Fitting an antibody to an acidic face of nitrogen regulatory protein P-II

A surface crowded with carboxylates is awkward to bind, because each charge that a binder covers loses water and needs a partner in return. This site on nitrogen regulatory protein P-II, from a hydrothermal vent metagenome, poses that problem on helices where aspartates and glutamates lie among small nonpolar side chains and a few basic ones. Every structure and every effect on binding described here is computed, not measured in an experiment.

The target: MKLIRCYTRAENLDNIREKLFEAGAPGMSVMDALGIGKPLSQVEATGSDDASYLPQFKKRIMIEVAVDDKDCDDLVATLAEVCRTGSLGDGKIFIIPLDDAVRVRTGERGTQSLY

The starting antibody Fv: VH: EVQLQQSGPELVQPGASVKISCKTSGYDSIFDIFHWVKQSHGKSLEWIGGIFALFDRISYKQSFKDKATLTVDKSSSTAYMELNSLTSEDSAVYYCATMKGRYWGQGTLVTVSA VL: DILLTQSPAILSVSPGERVSFSCRASQSIGRRLHWFQQRINGSPRLLIEYASKSFSGIPSRFSGSGSGTDFTLTINSVESEDIADYYCQQGYDKPRTFGSGTKLEIK

Co-folded model of the target and the binder:
Amino acid sequence: MKLIRCYTRAENLDNIREKLFEAGAPGMSVMDALGIGKPLSQVEATGSDDASYLPQFKKRIMIEVAVDDKDCDDLVATLAEVCRTGSLGDGKIFIIPLDDAVRVRTGERGTQSLY
Amino acid sequence: EVQLQQSGPELVQPGASVKISCKTSGYDSIFDIFHWVKQSHGKSLEWIGGIFALFDRISYKQSFKDKATLTVDKSSSTAYMELNSLTSEDSAVYYCATMKGRYWGQGTLVTVSA
Amino acid sequence: DILLTQSPAILSVSPGERVSFSCRASQSIGRRLHWFQQRINGSPRLLIEYASKSFSGIPSRFSGSGSGTDFTLTINSVESEDIADYYCQQGYDKPRTFGSGTKLEIK
């Protein structure tokens, strides 16, 4: 089992929801986040260090999907397709192994609790 | 424009090996899965396996696990499939595909002479 | 492995007719069924993904339906360029599998 955790631009949410459920995602959770990436050096671009290029928090969404190992790569490829522009702010995808999962309503465990 | 260009046809002896290339252009294929498909003459399509280039993660159909070896050269956006210990049953057209089958190579004919 | 059974093996129709291709899965695969066209000497071409989703570049006469185990590809007015073999493929489980195909002939 894997937990896929994706940080991305908020405008991607509707397309991600559509594409992941079409690809067989059993469900997904979305959270608001604020993120900072490593900035490009302004000194290299302008020859000056007077710009305050401290990274600023940017609004992001964080999406989580828990899936069986066999489905993980297809969902990761789908997320990359939807999220990628080649520019700063495309986000990150983390792949986190899961020891177990529990459906609270029924007590089902493991992959059957995800689907 | 997305293109998958495969290496040319191969005529080989039984017991030899062949390595088929699939070069992509027009998108960043490193973030995608390269699939390989066999089609014997007059027959249906048969999935051989796939390689997720970013992770070098490979899955094979069980019947091809000892027949095929999938690799990728990320710097050239080129996927490879090596077929070993060829027999006449390996004579077929072999395709690569990406973007969940939206783009296919032109196919590579492999003929194993008796 | 998930078996895909296509029927019939051959469809022979007149131009302008509606034609339907059947694909049945040996287990429920949700909507993870894709349709491909292959013309003689050509590579496979994706027509419909996820049972019913079309995309630009595919003529609107092609449509797909179904979920679970029973799936249908439909051409609502067949044209001569549609002479080809048609395959279904499941993306639900590994190994990926294809149906045996249906050959479309135009009278």
């Amino acid at each position: 089992m894997k937990l896929i955790r994706c940080y991305t631009r908020a405008e991607n949410l509707d397309n991600i929801r559509e594409k992941l459920f079409e690809a067989g995602a059993p469900g997904m959770s979305v959270m608001d986040a604020l993120g900072i990436g490593k900035p490009l050096s302004q000194v290299e671009a302008t020859g000056s260090d007077d710009a305050s290029y401290l990274p600023q928090f940017k609004k992001r969404i964080m999406i989580e999907v828990a899936v069986d190992d066999k489905d993980c790569d297809d969902l990761v490829a789908t997320l990359a397709e939807v999220c990628r522009t080649g520019s700063l702010g495309d986000g990150k995808i983390f792949i986190i192994p899961l020891d177990d999962a529990v459906r609270v309503r029924t007590g089902e465990r493991g992959t059957q609790s995800l689907y | 424009e997305v293109q998958l260009q495969q290496s040319g046809p191969e005529l080989v002896q039984p017991g030899a090996s062949v390595k088929i290339s699939c070069k992509t252009s027009g998108y960043d294929s490193i973030f995608d899965i390269f699939h390989w498909v066999k089609q014997s003459h007059g027959k249906s399509l048969e999935w051989i396996g796939g390689i997720f280039a970013l992770f070098d993660r490979i899955s094979y159909k069980q019947s091809f696990k000892d027949k095929a070896t999938l690799t990728v050269d990320k710097s050239s956006s080129t996927a490879y499939m090596e077929l070993n210990s060829l027999t006449s049953e390996d004579s077929a057209v072999y395709y690569c595909a990406t973007m969940k089958g939206r783009y296919w190579g032109q196919g590579t004919l492999v003929t194993v002479s008796a | 492995d998930i078996l895909l059974t296509q029927s019939p093996a051959i469809l022979s129709v007149s131009p302008g007719e509606r034609v339907s291709f059947s694909c049945r899965a040996s287990q429920s695969i949700g909507r993870r069924l894709h349709w491909f066209q292959q013309r003689i000497n050509g590579s496979p071409r994706l027509l419909i993904e996820y049972a019913s989703k079309s995309f630009s570049g595919i003529p609107s006469r092609f449509s797909g339906s179904g979920s679970g185990t029973d799936f249908t590809l439909t051409i609502n007015s067949v044209e001569s360029e549609d002479i080809a073999d048609y395959y279904c493929q499941q993306g639900y489980d590994k190994p990926r599998t294809f149906g045996s195909g249906t050959k479309l002939e135009i009278k």

Numbering is sequential along each chain. Antibody residues are marked heavy or light, and the rest belong to the target. Each mutant is made from the baseline, the best design so far, and compared with it.

With I to V at heavy position 33, the modelled complex seems far more loosely bound. Heavy I33, in CDR-H1, rests against D73. Valine is one carbon shorter and may leave a gap, but the mutant cannot be placed reliably enough to tell. Isoleucine stays.

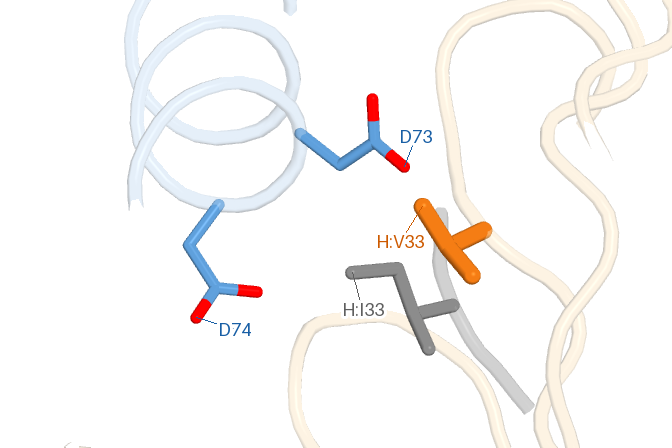
I to V at heavy position 33 near D73 and D74, with the old side chain gray, the new one orange and target residues blue. In every panel, a dashed line is a polar contact in that particular model; the discussion ignores those that don't recur across predictions.

By calculation, K to S at heavy position 100 appears to compromise binding. Heavy K100, in CDR-H3, donates a hydrogen bond to T78. Serine lacks both its reach and its charge, either of which could matter, although the mutant's geometry is uncertain. The change is dropped.

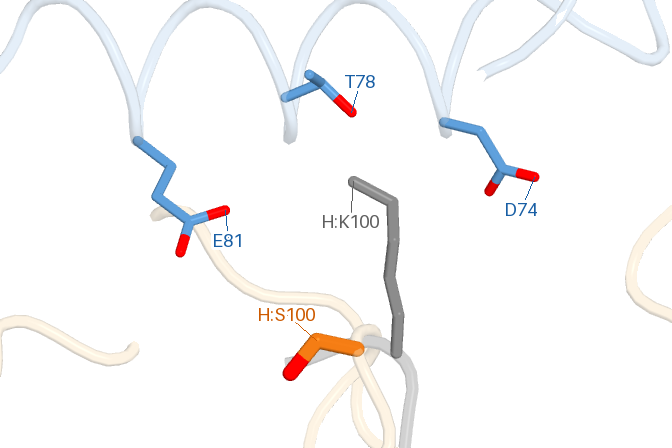
K to S at heavy position 100, with D74, T78 and E81.

The mutant with D to E at heavy position 28, F to A at heavy position 52 and Y to L at light position 92 is predicted to fall far below the baseline. Originally, heavy D28 pairs with R84, heavy F52 in CDR-H2 covers D73, V76 and A77, and light Y92 makes a backbone hydrogen bond to K70. Losing the broad phenyl ring is a plausible cost, but no dependable structure emerges and the changes cannot be separated. None is kept.

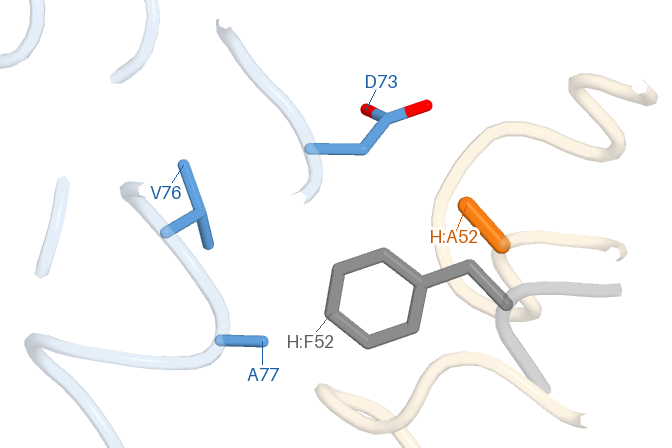
F to A at heavy position 52, with D73, V76 and A77.

If F to Y at heavy position 31, Y to F at light position 50 and D to L at light position 93 go ahead, the baseline is expected to remain much the better binder. There, heavy F31 lies against A80 and R84, light Y50 meets E22 and A23, and light D93 grazes K70. One ring gains a hydroxyl and the other loses one, but the new arrangement is too uncertain to show what matters.

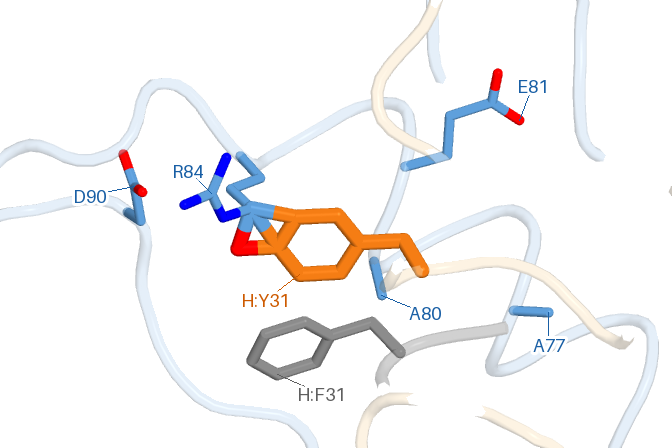
F to Y at heavy position 31, with A80, E81 and R84.

Next comes F to L at heavy position 31, F to G at heavy position 55 and Y to H at light position 50, a mutant that badly trails the baseline in predicted binding. Glycine removes the side chain that heavy F55 sets against V76 and I95, and the other changes shrink their side chains too. Lost packing is a reasonable guess, lacking a trustworthy model. The baseline stands.

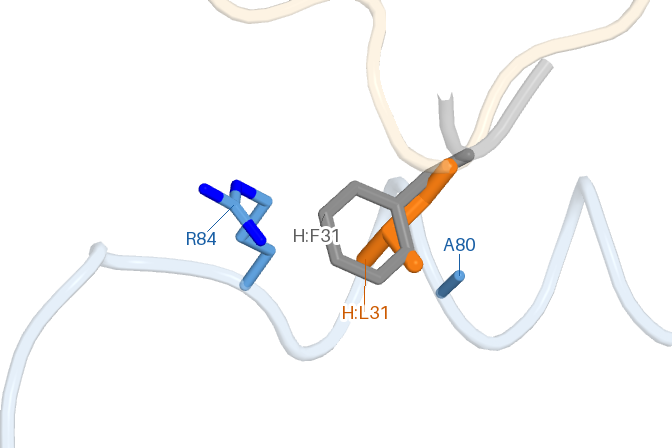
F to L at heavy position 31, with A80 and R84.

With F to L at heavy position 55, the computed complex seems far more tightly bound. This CDR-H2 residue touches V76 and I95 both before and after, so the contacts alone do not explain the gain. A smaller, branched side chain may fit this aliphatic patch more comfortably than a rigid ring. Heavy L55 enters the baseline.

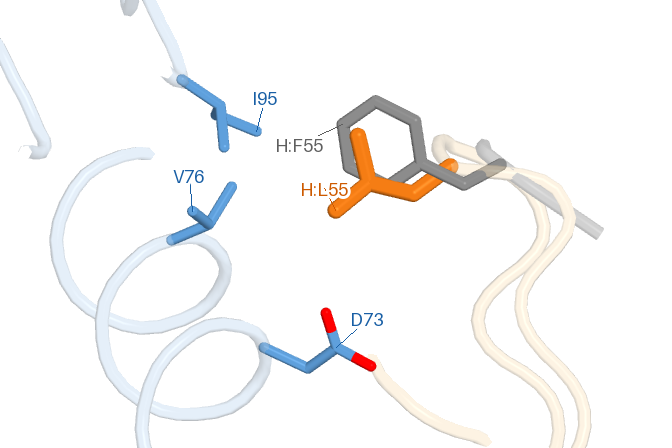
F to L at heavy position 55, with D73, V76 and I95.

In the prediction, combining D to E at heavy position 28, F to R at heavy position 31 and F to I at heavy position 52 appears to weaken binding severely. Arginine could be repelled by R84, which heavy F31 touches, while glutamate could shift the salt bridge to that same residue. Isoleucine also offers less surface than heavy F52. These remain guesses without a settled structure, and all are discarded.

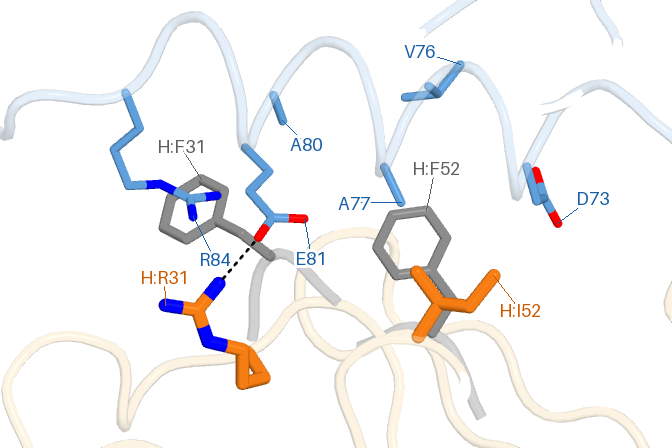
F to I at heavy position 52 and F to R at heavy position 31, with D73, V76, A77, A80 and R84.

The mutant with F to I at heavy position 52, R to G at heavy position 102 and Y to N at light position 92 is predicted to bind far less well than the baseline, and is set aside. Glycine cannot keep the salt bridge from heavy R102 to E81, and the new contacts are unresolved. Each mutant lacking heavy F52 has fared poorly, though always alongside other changes.

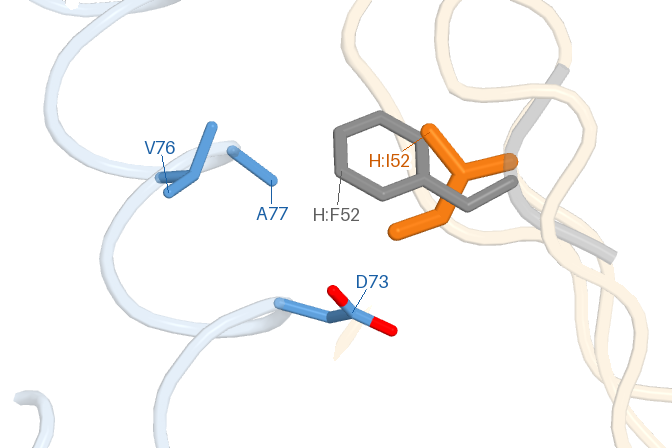
F to I at heavy position 52, with D73, V76 and A77.

If F to M at heavy position 31, G to Q at light position 91 and R to Y at light position 96 are made, the baseline is expected to stay far ahead. Heavy M31 keeps A80 and R84 and adds E81, while light position 91 has no stable contact either way. Light Y96 gives up a salt bridge to D74. CDR-H3 also changes partners, as heavy K100 leaves T78 for D74 and heavy M99 leaves E81. No single cause stands out.

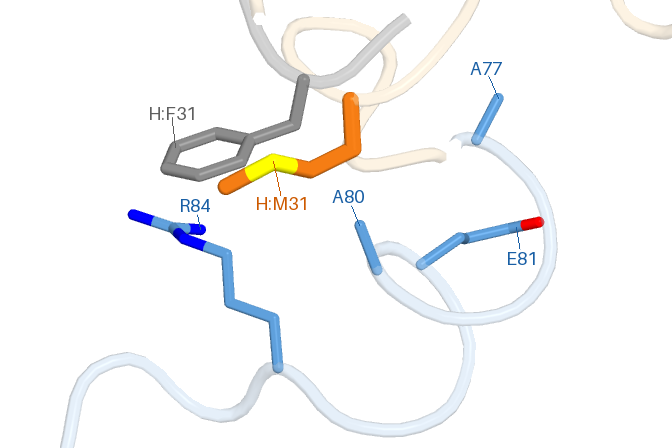
F to M at heavy position 31, with A80, E81 and R84.

Next is the binder carrying Y to H at light position 50, which roughly matches the baseline in predicted binding. In CDR-L2, histidine still lies against E22 and adds a hydrogen bond to its backbone, but loses A23. The polar gain may offset the lost packing. Tyrosine is retained.

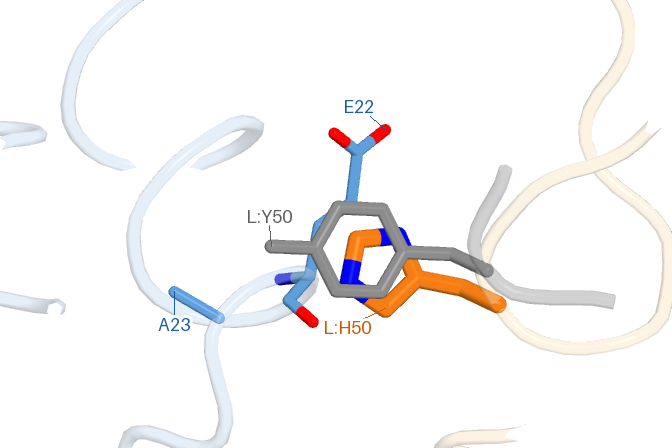
Y to H at light position 50, with E22 and A23.

With K to F at light position 53, the modelled complex seems far more loosely bound. Light K53, also in CDR-L2, forms salt bridges with E18 and E22, whereas phenylalanine merely leans on E22. Those charge pairs apparently outweigh any repulsion from the nearby K19. Lysine stays.

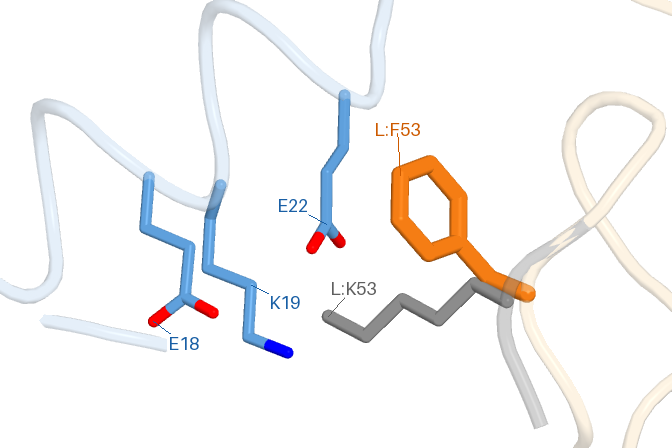
K to F at light position 53, with E18, K19 and E22.

By calculation, combining R to H at heavy position 57, M to R at heavy position 99 and K to H at heavy position 100 appears to boost binding. Heavy H57 holds D73 by a hydrogen bond in place of a salt bridge. Where methionine only touches E81, heavy R99 pairs with its charge and lies along A77. Heavy H100 loses the bond to T78 and just brushes D74. The new charge pair may help, but credit belongs to the set, which becomes the baseline.

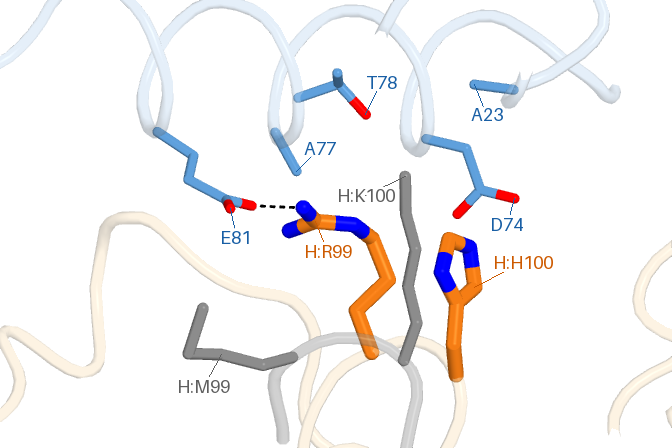
M to R at heavy position 99 and K to H at heavy position 100, with D74, A77, T78 and E81.

The mutant with F to I at heavy position 34, Y to W at light position 50 and R to Y at light position 96 is predicted to outperform the baseline. Light W50 unites tyrosine's packing against E22 and A23 with histidine's hydrogen bond to the E22 backbone, as a large ring bearing an NH can. Light Y96 again releases D74, but now heavy R99 forms a salt bridge to it and heavy H100 a hydrogen bond, perhaps compensating. Heavy position 34 has no lasting target contact before or after. All three changes carry forward.

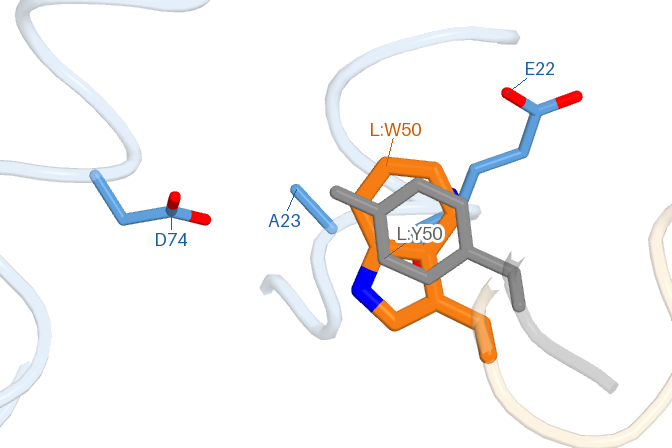
Y to W at light position 50, with E22 and A23.

If L to F at heavy position 55, R to M at heavy position 99 and W to Y at light position 50 go ahead, the baseline is expected to remain far stronger. These reversions remove the salt bridges from heavy R99 to D74 and E81, along with the bond to the E22 backbone. Heavy F55 regains V76, which leucine no longer touches in this baseline, but that does not rescue the combination.

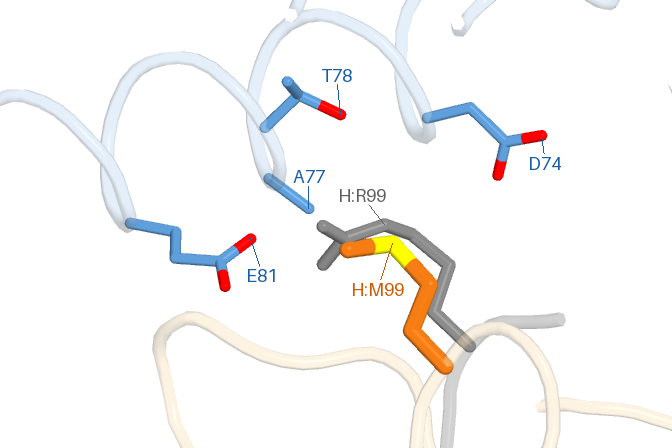
R to M at heavy position 99, with D74, A77 and E81.

Now take R to K at heavy position 99, R to S at heavy position 102 and D to S at light position 93, a mutant that falls far short of the baseline in predicted binding. Heavy K99 keeps A77 and E81 but loses D74, as does heavy H100. Heavy S102 lets go of E81, and light S93 loses a faint contact with K70. Arginine's broad guanidinium may span carboxylates that lysine cannot, though that change is not isolated. None is adopted.

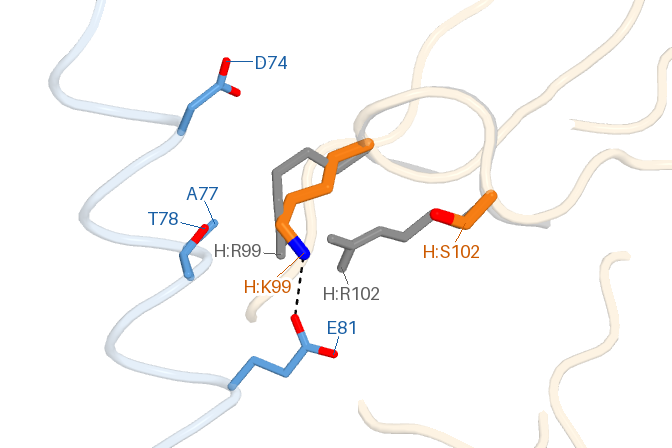
R to K at heavy position 99 and R to S at heavy position 102, with D74, A77 and E81.

The best design carries heavy I34, L55, H57, R99 and H100 with light W50 and Y96. It is predicted to bind far better than the start, through a confidently modelled interface.

Its sequence: VH: EVQLQQSGPELVQPGASVKISCKTSGYDSIFDIIHWVKQSHGKSLEWIGGIFALLDHISYKQSFKDKATLTVDKSSSTAYMELNSLTSEDSAVYYCATRHGRYWGQGTLVTVSA VL: DILLTQSPAILSVSPGERVSFSCRASQSIGRRLHWFQQRINGSPRLLIEWASKSFSGIPSRFSGSGSGTDFTLTINSVESEDIADYYCQQGYDKPYTFGSGTKLEIK

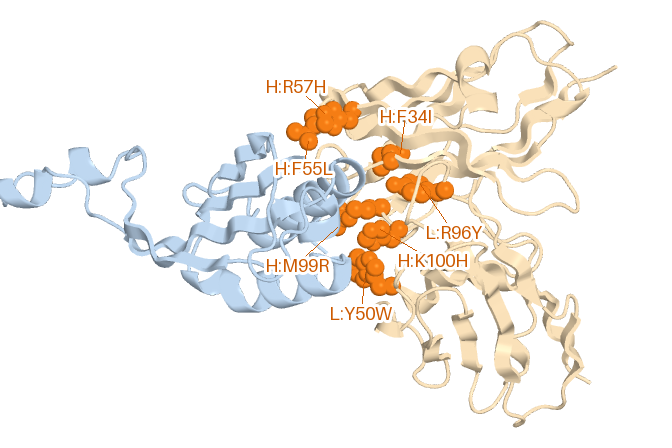
The final complex, with the target pale blue, the binder pale orange and side chains that differ from the start as orange spheres.

The predictions favor a binder that meets this target's carboxylates with well-placed cations: light K53 at E18 and E22, heavy R99 between D74 and E81, and heavy R102 at E81. Heavy H57 and H100 add hydrogen bonds to D73 and D74, while heavy D28 answers the basic R84. For packing, they favor leucine at heavy position 55 beside I95, isoleucine at heavy position 33, phenylalanines at heavy positions 31 and 52, and a large hydrogen-bonding ring at light position 50.

Single changes argue against shortening heavy I33, restoring phenylalanine at heavy position 55, placing serine at heavy position 100 or trading the charge of light K53 for a nonpolar ring. The other preferences rest on combined changes and are less certain.